Researcher: The target is large ribosomal subunit protein mL49: MHNIPVYKDITHGNRQMTVIRKVEGNIWALQKDVEEFLSPQLGRTPITQVNEVTGTLRIKGDFDEQLKAWLLEKGF

The starting antibody Fv, with heavy (H:) and light (L:) chains each numbered sequentially, is: VH: QVQLLESGAELARPGASVKLSCKASGYNFKNSYIQWVRQRPGQGLEWIGAIFLALRTIRYSQKFKGKATLTADTSSSTASMQLSSLASEDSAVYYCARRFFVIDYWGQGTSVTVSS VL: DIQMTQSPSSLSASLGGKVTITCKANQDIDGNVAWYQHKPGKGPRLLIYYASNLKSGISSRFSGSGSGRDYSFSISNLEPEDAATYYCLQYFSKPLTFGGGTKLEIK

Co-folded model of the target and the binder:
């Protein structure tokens, strides 16, 4: 997939969220992989939320471009 | 080791354009941002904008839209910023900097002087 | 856009002493604050990221703390080389914004 489904979303209080949509396969494994990718750079585990019904992973923070590049590097 | 080498000082007349360059080495150039930051004499640091090289996404501070144009060439690991319609207010030191999550490495700065 | 109000704008301190600089954001930035040292003729140098994490290779005399909207940066056991201008930067959201800077003089 050349068009990576990573999006920015703004919630209440202008908090930035990064959203990965249309996750196929094991979304809980993706959550773990994203946490392992971001945690060293942030100095903590990022706050994430899985919605299995919509196939959506939400990550607190503005990481859309970093995650797009990371997913592209992994061949997604 | 990460290095950002900026182009040399520029002297320009009002109304002209200049192009500043920033050559990166020592890291994976395409998987990070190159940021551009300005410091006018006696002033603080101002964020101009950024280019994310793998995705070629470009973002500008509203103040610098129409003034700055960002480009990059991944084959030469070089980011560039063109400043157009120069005025005396554009005289400043211009920095390029790398960002993966945070801006962690900076160039030495390029002085631009616009003589009236 | 997020504003970073940095205080004080300048200060003077003695060798061996300690100084504290603050930045206040106009919204919660969840620890996404970095602190930079800037000396004339050089590019800024990253000292602290994510509010309190010391960058590799930076002296432990530098420290940071804070959460929400309120952040602090301290230098202990001041050395002559600490004379510089210090900036906070929020990187929670684009555009990235700097505090106004603090010029530190060592007497």
């Amino acid at each position: 997939m050349h068009n990576i489904p990573v999006y920015k979303d703004i919630t209440h209080g202008n908090r930035q969220m990064t959203v990965i949509r249309k996750v196929e396969g094991n979304i809980w494994a993706l959550q773990k992989d994203v946490e392992e990718f971001l945690s060293p750079q942030l100095g903590r585990t990022p706050i994430t939320q899985v919605n299995e019904v919509t196939g959506t992973l939400r990550i607190k923070g503005d990481f859309d471009e970093q995650l797009k590049a990371w997913l592209l590097e992994k061949g997604f | 080791q990460v290095q950002l080498l900026e182009s040399g000082a520029e002297l320009a007349r009002p109304g002209a354009s200049v192009k500043l360059s920033c050559k990166a080495s020592g890291y994976n150039f395409k998987n990070s941002y190159i940021q551009w930051v300005r410091q006018r004499p006696g002033q603080g640091l101002e964020w101009i904008g950024a280019i994310f090289l793998a995705l070629r996404t470009i973002r500008y501070s509203q103040k610098f839209k129409g003034k700055a144009t960002l480009t990059a060439d991944t084959s030469s690991s070089t980011a560039s910023m063109q400043l157009s319609s120069l005025a005396s207010e554009d005289s400043a030191v211009y920095y390029c900097a790398r960002r993966f999550f945070v801006i962690d490495y900076w160039g030495q700065g390029t002085s631009v002087t616009v003589s009236s | 856009d997020i504003q970073m109000t940095q205080s004080p704008s300048s200060l003077s301190a003695s060798l061996g002493g300690k100084v504290t600089i603050t930045c206040k954001a106009n919204q919660d930035i969840d620890g996404n604050v970095a602190w930079y040292q800037h000396k004339p003729g050089k590019g800024p140098r990253l000292l602290i990221y994510y509010a309190s994490n010391l960058k590799s290779g930076i002296s432990s005399r530098f420290s940071g703390s804070g959460s929400g909207r309120d952040y602090s940066f301290s230098i202990s056991n001041l050395e002559p080389e600490d004379a510089a201008t210090y900036y906070c930067l929020q990187y929670f959201s684009k555009p990235l914004t700097f505090g106004g800077g603090t010029k530190l003089e060592i007497k």

Modeller: Every structure and outcome here is a computed view of the interface, not a laboratory measurement.

Researcher: Do L:tyrosine 49 to leucine and L:serine 93 to glycine together gain affinity?

Modeller: No, predicted affinity is essentially unchanged. Framework residue L:Tyr49 has no steady contact, while leucine reaches target Leu42. In CDR-L3, glycine gives up serine's faint touch on target Gln16 and Asp62. These small changes may cancel. The starting design remains the template, the best so far.

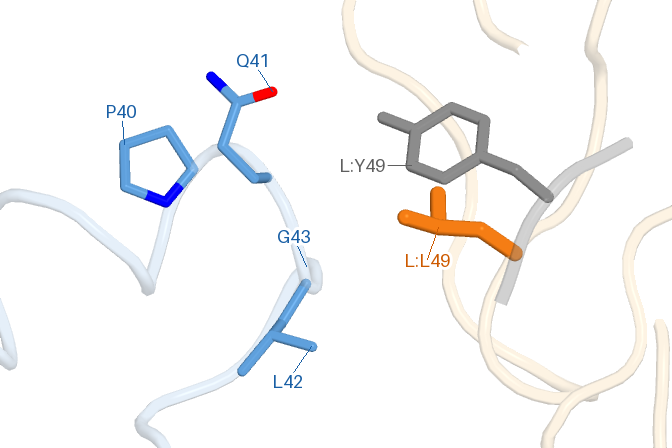
L:tyrosine 49 to leucine near target Gln41 and Leu42, with the old side chain gray, the new one orange and target residues blue. These views use one predicted model apiece and draw its polar contacts as dashes; the discussion ignores those that don't recur across predictions.

Researcher: Before I order H:phenylalanine 52 to serine with L:tyrosine 50 to leucine, do they hurt binding?

Modeller: Yes, predicted binding suffers. H:Phe52 in CDR-H2 lies against target Glu65 and Ala69, and L:Tyr50 in CDR-L2 rests against and hydrogen-bonds to target Arg44. The variant cannot be placed reliably, so losing either ring could be responsible.

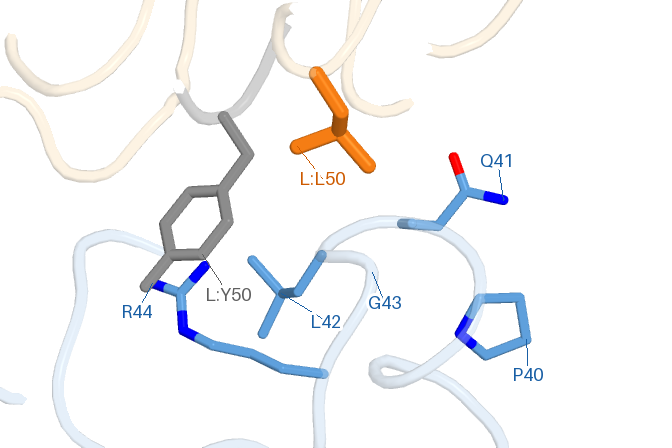
L:tyrosine 50 to leucine beside target Leu42, Gly43 and Arg44.

Researcher: What happens to binding with L:phenylalanine 92 to tryptophan?

Modeller: It is predicted to improve. This CDR-L3 phenylalanine sits against Arg15 and Gln16 on a target strand. Tryptophan keeps those contacts, reaches Gly61 and hydrogen-bonds to the Asn14 backbone, while its own backbone bonds to Gln16. L:Gln27 and L:Asn53 also gain hydrogen bonds. A broader ring with a hydrogen-bond donor seems to suit this polar strand. This becomes the template.

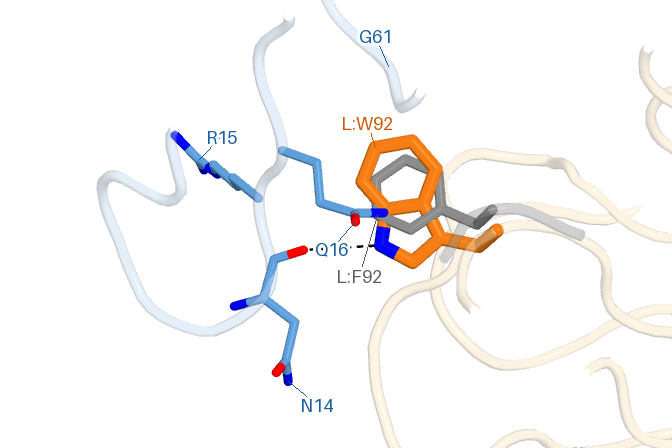
L:phenylalanine 92 to tryptophan beside target Asn14, Arg15, Gln16 and Gly61.

Researcher: Does L:serine 93 to glutamine hold the target more firmly than the template does?

Modeller: No, about as firmly in the prediction. Serine only grazes target Gln16, and the longer glutamine settles against it, apparently adding too little to matter. Serine stays.

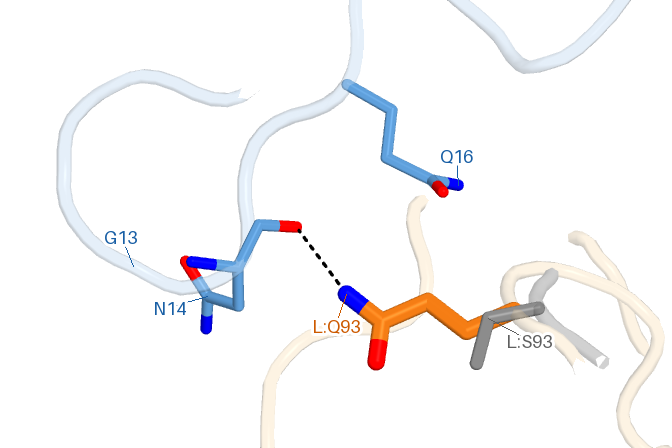
L:serine 93 to glutamine near target Asn14 and Gln16.

Researcher: Classify this set as enhancing, neutral or detrimental: H:phenylalanine 52 to tyrosine, H:leucine 55 to lysine, L:aspartate 30 to glycine and L:asparagine 53 to arginine.

Modeller: Strongly detrimental, as modelled. In the template, H:Phe52 and H:Leu55 cover the target helix from Glu65 to Ala69, L:Asp30 forms a salt bridge with target Lys60, and L:Asn53 bonds to the Gly43 backbone. The new lysine and arginine might be repelled by target Lys68 and Arg44, but no dependable arrangement emerges to show that.

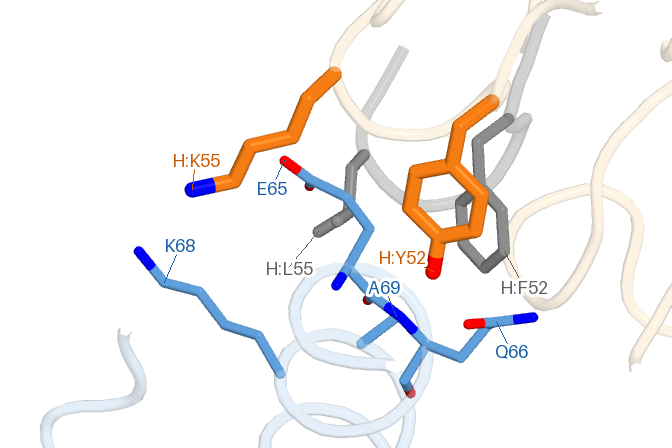
H:phenylalanine 52 to tyrosine and H:leucine 55 to lysine beside target Glu65, Lys68 and Ala69.

Researcher: H:phenylalanine 101 to tyrosine would impair recognition of the target. True?

Modeller: Not true; predicted recognition stays steady. This CDR-H3 phenylalanine contacts target Leu38, Gln41, Leu42 and Phe63. Tyrosine keeps only Leu42 and Phe63, and L:Gln27 loses its bond to target Asn14. The mostly hydrophobic patch seems to tolerate the hydroxyl without rewarding it, so the template stands.

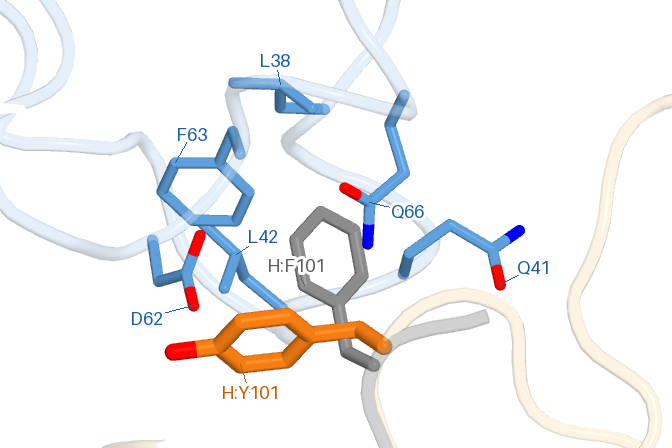
H:phenylalanine 101 to tyrosine among target Leu38, Gln41, Leu42 and Phe63.

Researcher: Is there an affinity gain from combining H:phenylalanine 52 to serine, H:alanine 54 to glycine, H:phenylalanine 101 to leucine and L:aspartate 30 to tryptophan?

Modeller: No, predicted affinity falls sharply, and the complex has no trustworthy geometry. The swaps remove the ring over target Glu65 and Ala69, a light touch on Ala69, the ring beside Phe63 and the charge paired with Lys60. Every design replacing H:Phe52 so far fares worse, though none changes it alone.

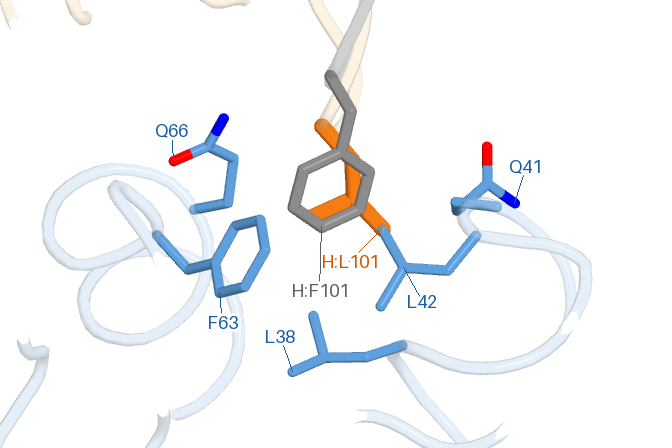
H:phenylalanine 101 to leucine near target Leu38, Leu42 and Phe63.

Researcher: Before I order H:threonine 57 to serine, does it hurt binding?

Modeller: No, it is predicted to be essentially neutral. Both CDR-H2 side chains hydrogen-bond to target Glu65, so threonine's methyl group looks dispensable. The template keeps threonine.

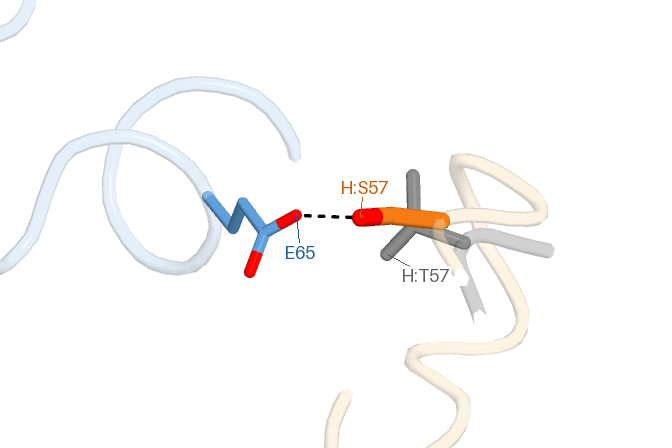
H:threonine 57 to serine beside target Glu65.

Researcher: What happens when the binder carries L:lysine 94 to asparagine?

Modeller: Predicted binding deteriorates. The CDR-L3 lysine forms a salt bridge with target Asp62, whereas the shorter, neutral asparagine finds no lasting partner. L:Gln27 also lets go of target Asn14. This acidic spot probably favors a long, positive side chain, and lysine stays.

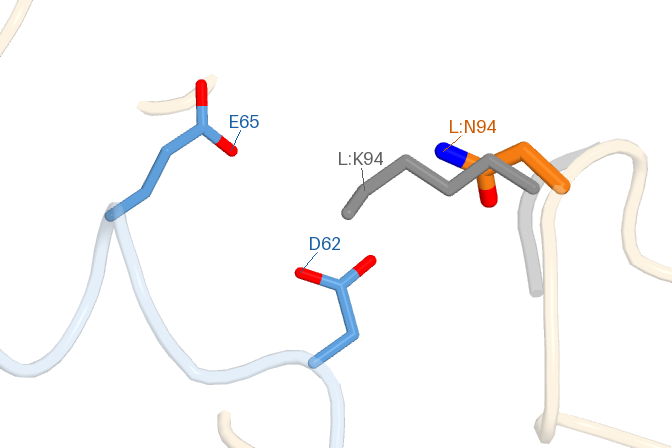
L:lysine 94 to asparagine near target Asp62 and Glu65.

Researcher: I'm curious whether H:serine 32 to phenylalanine with H:phenylalanine 101 to serine leaves the target more firmly bound.

Modeller: Yes, more firmly, by prediction. Position 32 in CDR-H1 goes from no steady contact to brushing target Gln41. H:Ser101 only skims Leu42 and Phe63, which the ring used to cover, but neighboring H:Phe100 gains Leu38. Perhaps the smaller residue lets that neighbor settle in, although the contacts explain the gain poorly and neither swap is isolated. Both enter the template.

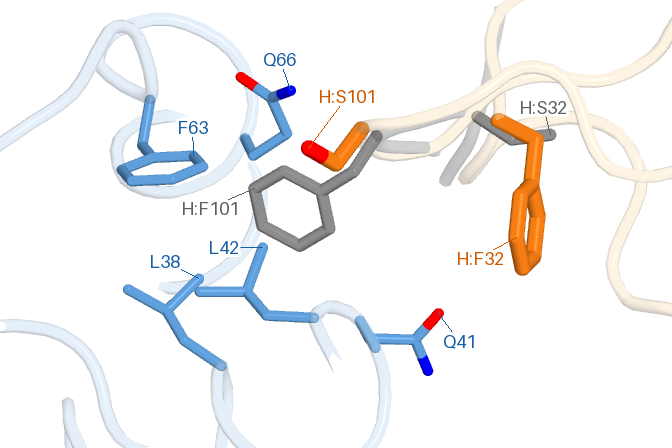
H:phenylalanine 101 to serine and H:serine 32 to phenylalanine around target Leu38, Gln41, Leu42 and Phe63.

Researcher: Is H:valine 102 to tyrosine enhancing, neutral or detrimental?

Modeller: Neutral, as computed. The CDR-H3 valine makes no steady contact, while tyrosine leans on target Leu42 and bonds to its backbone. H:Asn31 also gains a bond to target Glu73. Why the extra contacts bring no benefit is unclear, and valine stays.

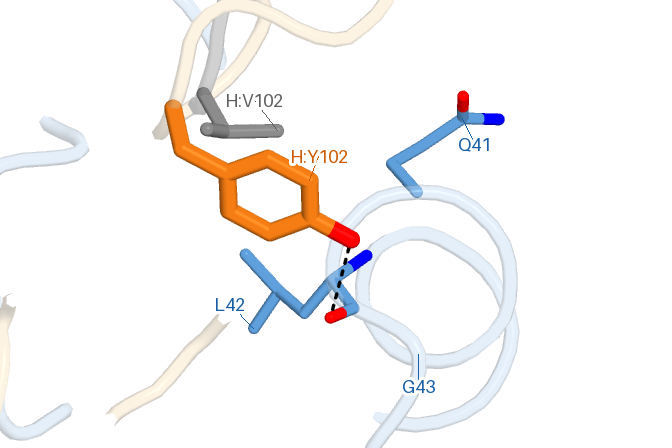
H:valine 102 to tyrosine beside target Gln41, Leu42 and Gly43.

Researcher: H:phenylalanine 32 to arginine, L:tyrosine 50 to arginine, L:serine 93 to alanine and L:lysine 94 to serine would together impair recognition. True?

Modeller: True, predicted recognition is badly impaired. H:Arg32 bonds to target Gln41 and L:Arg50 to the Leu42 backbone, while L:Ala93 grazes Gln16 as serine does. However, L:Arg50 puts a positive charge beside target Arg44, and L:Ser94 loses the Asp62 salt bridge. Those charge changes plausibly outweigh the new bonds.

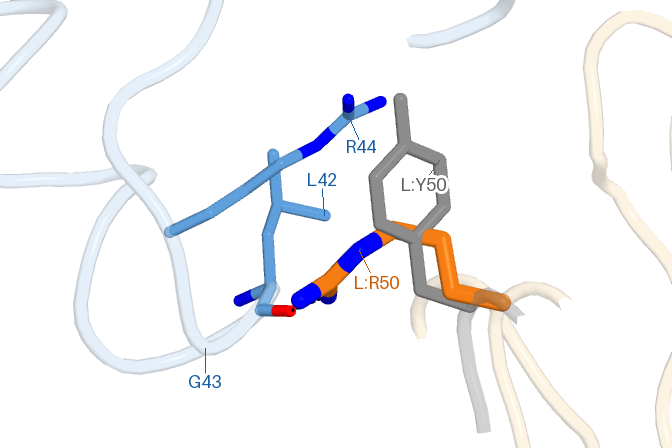
L:tyrosine 50 to arginine beside target Leu42, Gly43 and Arg44.

Researcher: Do H:tyrosine 33 to arginine, H:arginine 56 to tyrosine, L:asparagine 32 to tryptophan and L:lysine 94 to tyrosine gain affinity?

Modeller: No, predicted affinity drops steeply, with no credible docking to inspect. In the template, H:Tyr33 bonds to target Glu65 and lies against it and Gln66, while L:Lys94 pairs with Asp62. H:Arg56 has no steady contact and L:Asn32 just brushes target Arg44. Losing the first two is the likelier cause, though a bulky tryptophan could also interfere.

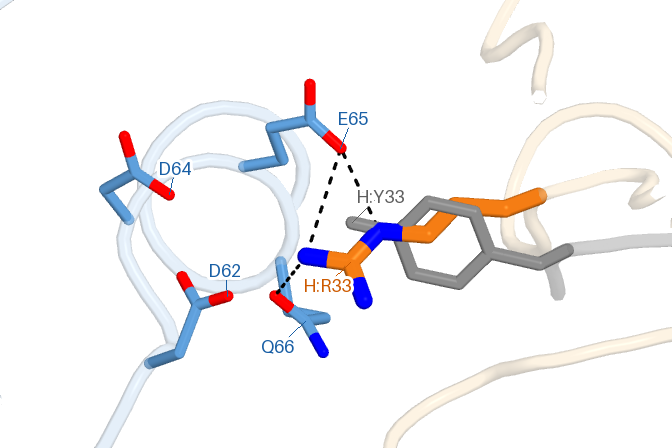
H:tyrosine 33 to arginine near target Asp62, Glu65 and Gln66.

Researcher: Before I order H:threonine 57 to lysine, L:asparagine 53 to serine, L:tyrosine 91 to histidine and L:lysine 94 to arginine together, do they hurt binding?

Modeller: No, they are predicted to help. L:Arg94 forms a salt bridge with target Glu65, where lysine pairs with Asp62; both sit near the like charge of Lys8. L:Ser53 bonds to Arg44, where asparagine only grazes Gly43. H:Lys57 gives up threonine's bond to Glu65, and position 91 makes no steady contact either way. Elsewhere, H:Phe100 gains target Phe63, and L:Asp30 trades its Lys60 salt bridge for contact with Asn14. No single swap can take the credit, and all four join the template.

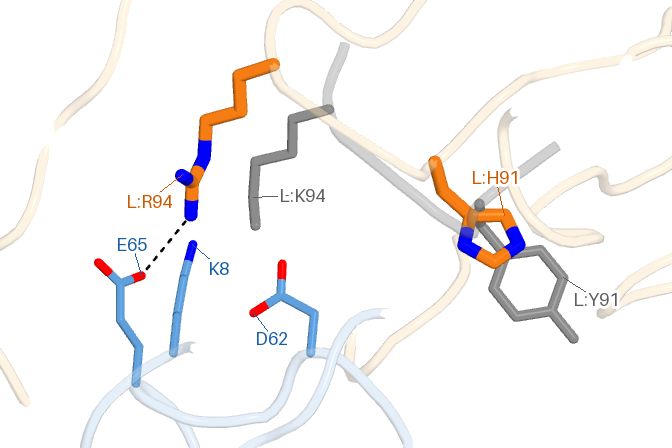
L:lysine 94 to arginine and L:tyrosine 91 to histidine, with target Lys8, Asp62 and Glu65.

Researcher: What happens with H:asparagine 31 to tyrosine, H:phenylalanine 32 to serine, H:serine 101 to phenylalanine and L:tryptophan 92 to phenylalanine?

Modeller: Predicted binding deteriorates greatly. H:Tyr31 goes well beyond asparagine's slight contact with target Glu73, bonding to it and reaching Phe37, Ala69 and Trp70. H:Phe101 again covers Leu42 and Phe63. But H:Ser32 loses Gln41, L:Phe92 loses tryptophan's whole hold on Ile10, Asn14 and Gln16, and H:Arg59 loses its salt bridge to Glu65. Undoing earlier gains probably contributes, and the tyrosine may too.

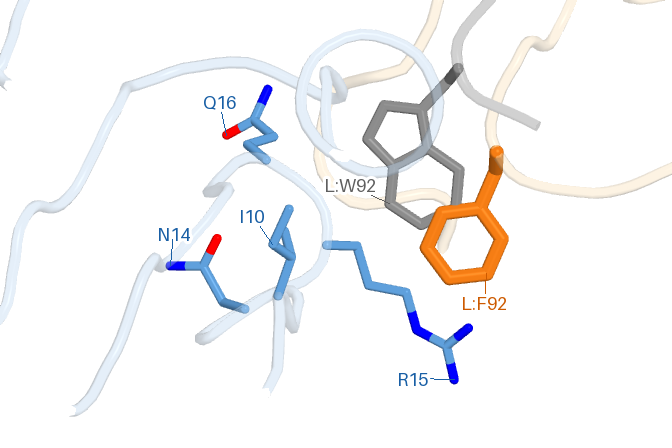
L:tryptophan 92 to phenylalanine beside target Ile10, Asn14 and Gln16.

Researcher: Does H:asparagine 31 to leucine alone leave the target more firmly bound?

Modeller: No, far less firmly in the prediction. This CDR-H1 leucine contacts target Ala69 instead of skimming Glu73, and across the interface L:Trp92 loses Ile10 and its bond to the Asn14 backbone. Both leucine and tyrosine here coincide with a weakened grip at L:92, so larger, more hydrophobic residues may shift the whole binder. Asparagine stays.

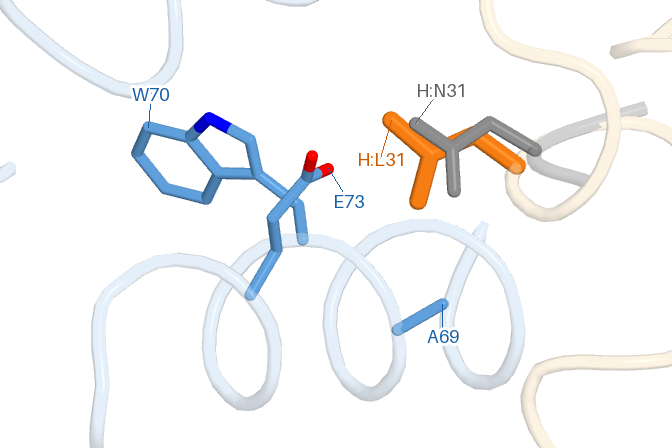
H:asparagine 31 to leucine near target Ala69, Trp70 and Glu73.

Researcher: How would you classify H:asparagine 28 to arginine: enhancing, neutral or detrimental?

Modeller: Neutral, as modelled. The CDR-H1 asparagine hardly reaches target Glu73, and arginine forms a salt bridge with it. At the edge of the interface, water may compete away that benefit. The template is unchanged.

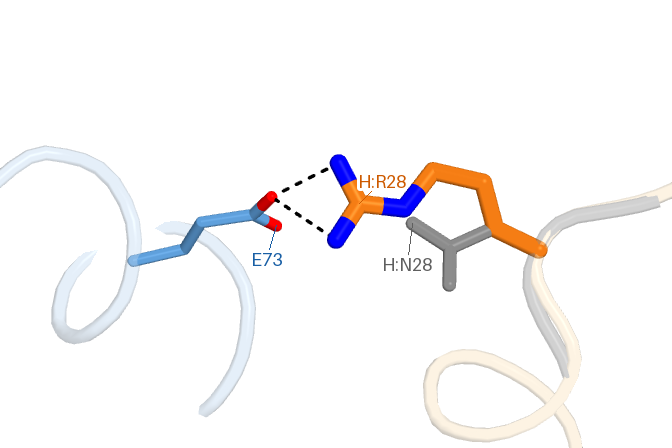
H:asparagine 28 to arginine beside target Glu73.

Researcher: H:arginine 56 to glycine, L:aspartate 30 to asparagine, L:serine 53 to asparagine and L:tryptophan 92 to tyrosine would impair recognition. True?

Modeller: True, and severely, by prediction. L:Tyr92 keeps the hydrogen bonds to target Asn14 and Gln16 but misses Ile10, and L:Asn53 loses serine's bond to Arg44. L:Asn30 contacts Asn14 and Arg15 as aspartate does, and H:56 has no steady contact either way. These modest losses only partly explain so large a drop.

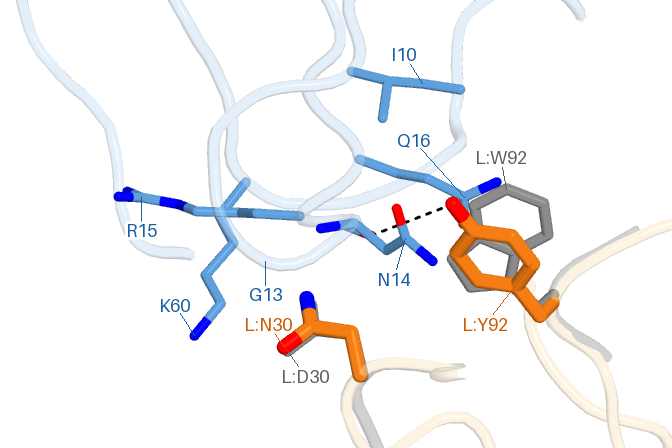
L:tryptophan 92 to tyrosine and L:aspartate 30 to asparagine near target Ile10, Asn14, Arg15 and Gln16.

Researcher: Which design is best overall?

Modeller: The template carrying H:Phe32, H:Lys57, H:Ser101, L:Ser53, L:His91, L:Trp92 and L:Arg94. It is predicted to bind far better than the start, with moderate confidence in its interface: VH: QVQLLESGAELARPGASVKLSCKASGYNFKNFYIQWVRQRPGQGLEWIGAIFLALRKIRYSQKFKGKATLTADTSSSTASMQLSSLASEDSAVYYCARRFSVIDYWGQGTSVTVSS VL: DIQMTQSPSSLSASLGGKVTITCKANQDIDGNVAWYQHKPGKGPRLLIYYASSLKSGISSRFSGSGSGRDYSFSISNLEPEDAATYYCLQHWSRPLTFGGGTKLEIK

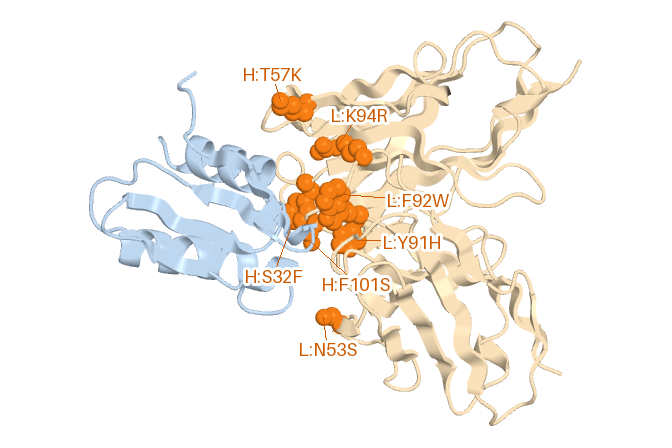
The final complex, with the target pale blue, the binder pale orange and side chains that differ from the start as orange spheres.

Researcher: What does this target want from a binder?

Modeller: The predictions favor tryptophan at L:92, whose broad ring and hydrogen bonds engage the target around Ile10, Asn14 and Gln16. They favor a long, positive side chain at L:94 for target Asp62 or Glu65, with H:Tyr33 and H:Arg59 also bonding to Glu65. H:Phe52 and H:Leu55 supply nonpolar cover for that helix. H:Phe100 fills the patch around target Phe37, Leu38 and Phe63, with H:Phe32 on Gln41 and a small residue accepted at H:101. Target Arg44 appears to suit the uncharged L:Tyr50 and L:Ser53.

The predictions argue against a larger hydrophobic residue at H:31, a smaller ring at L:92 and loss of the charge at L:94. Less certainly, since those swaps come in groups, they disfavor replacing H:Phe52 or placing a positive charge beside target Arg44. Extra peripheral contacts, even a salt bridge, bring no predicted gain on their own.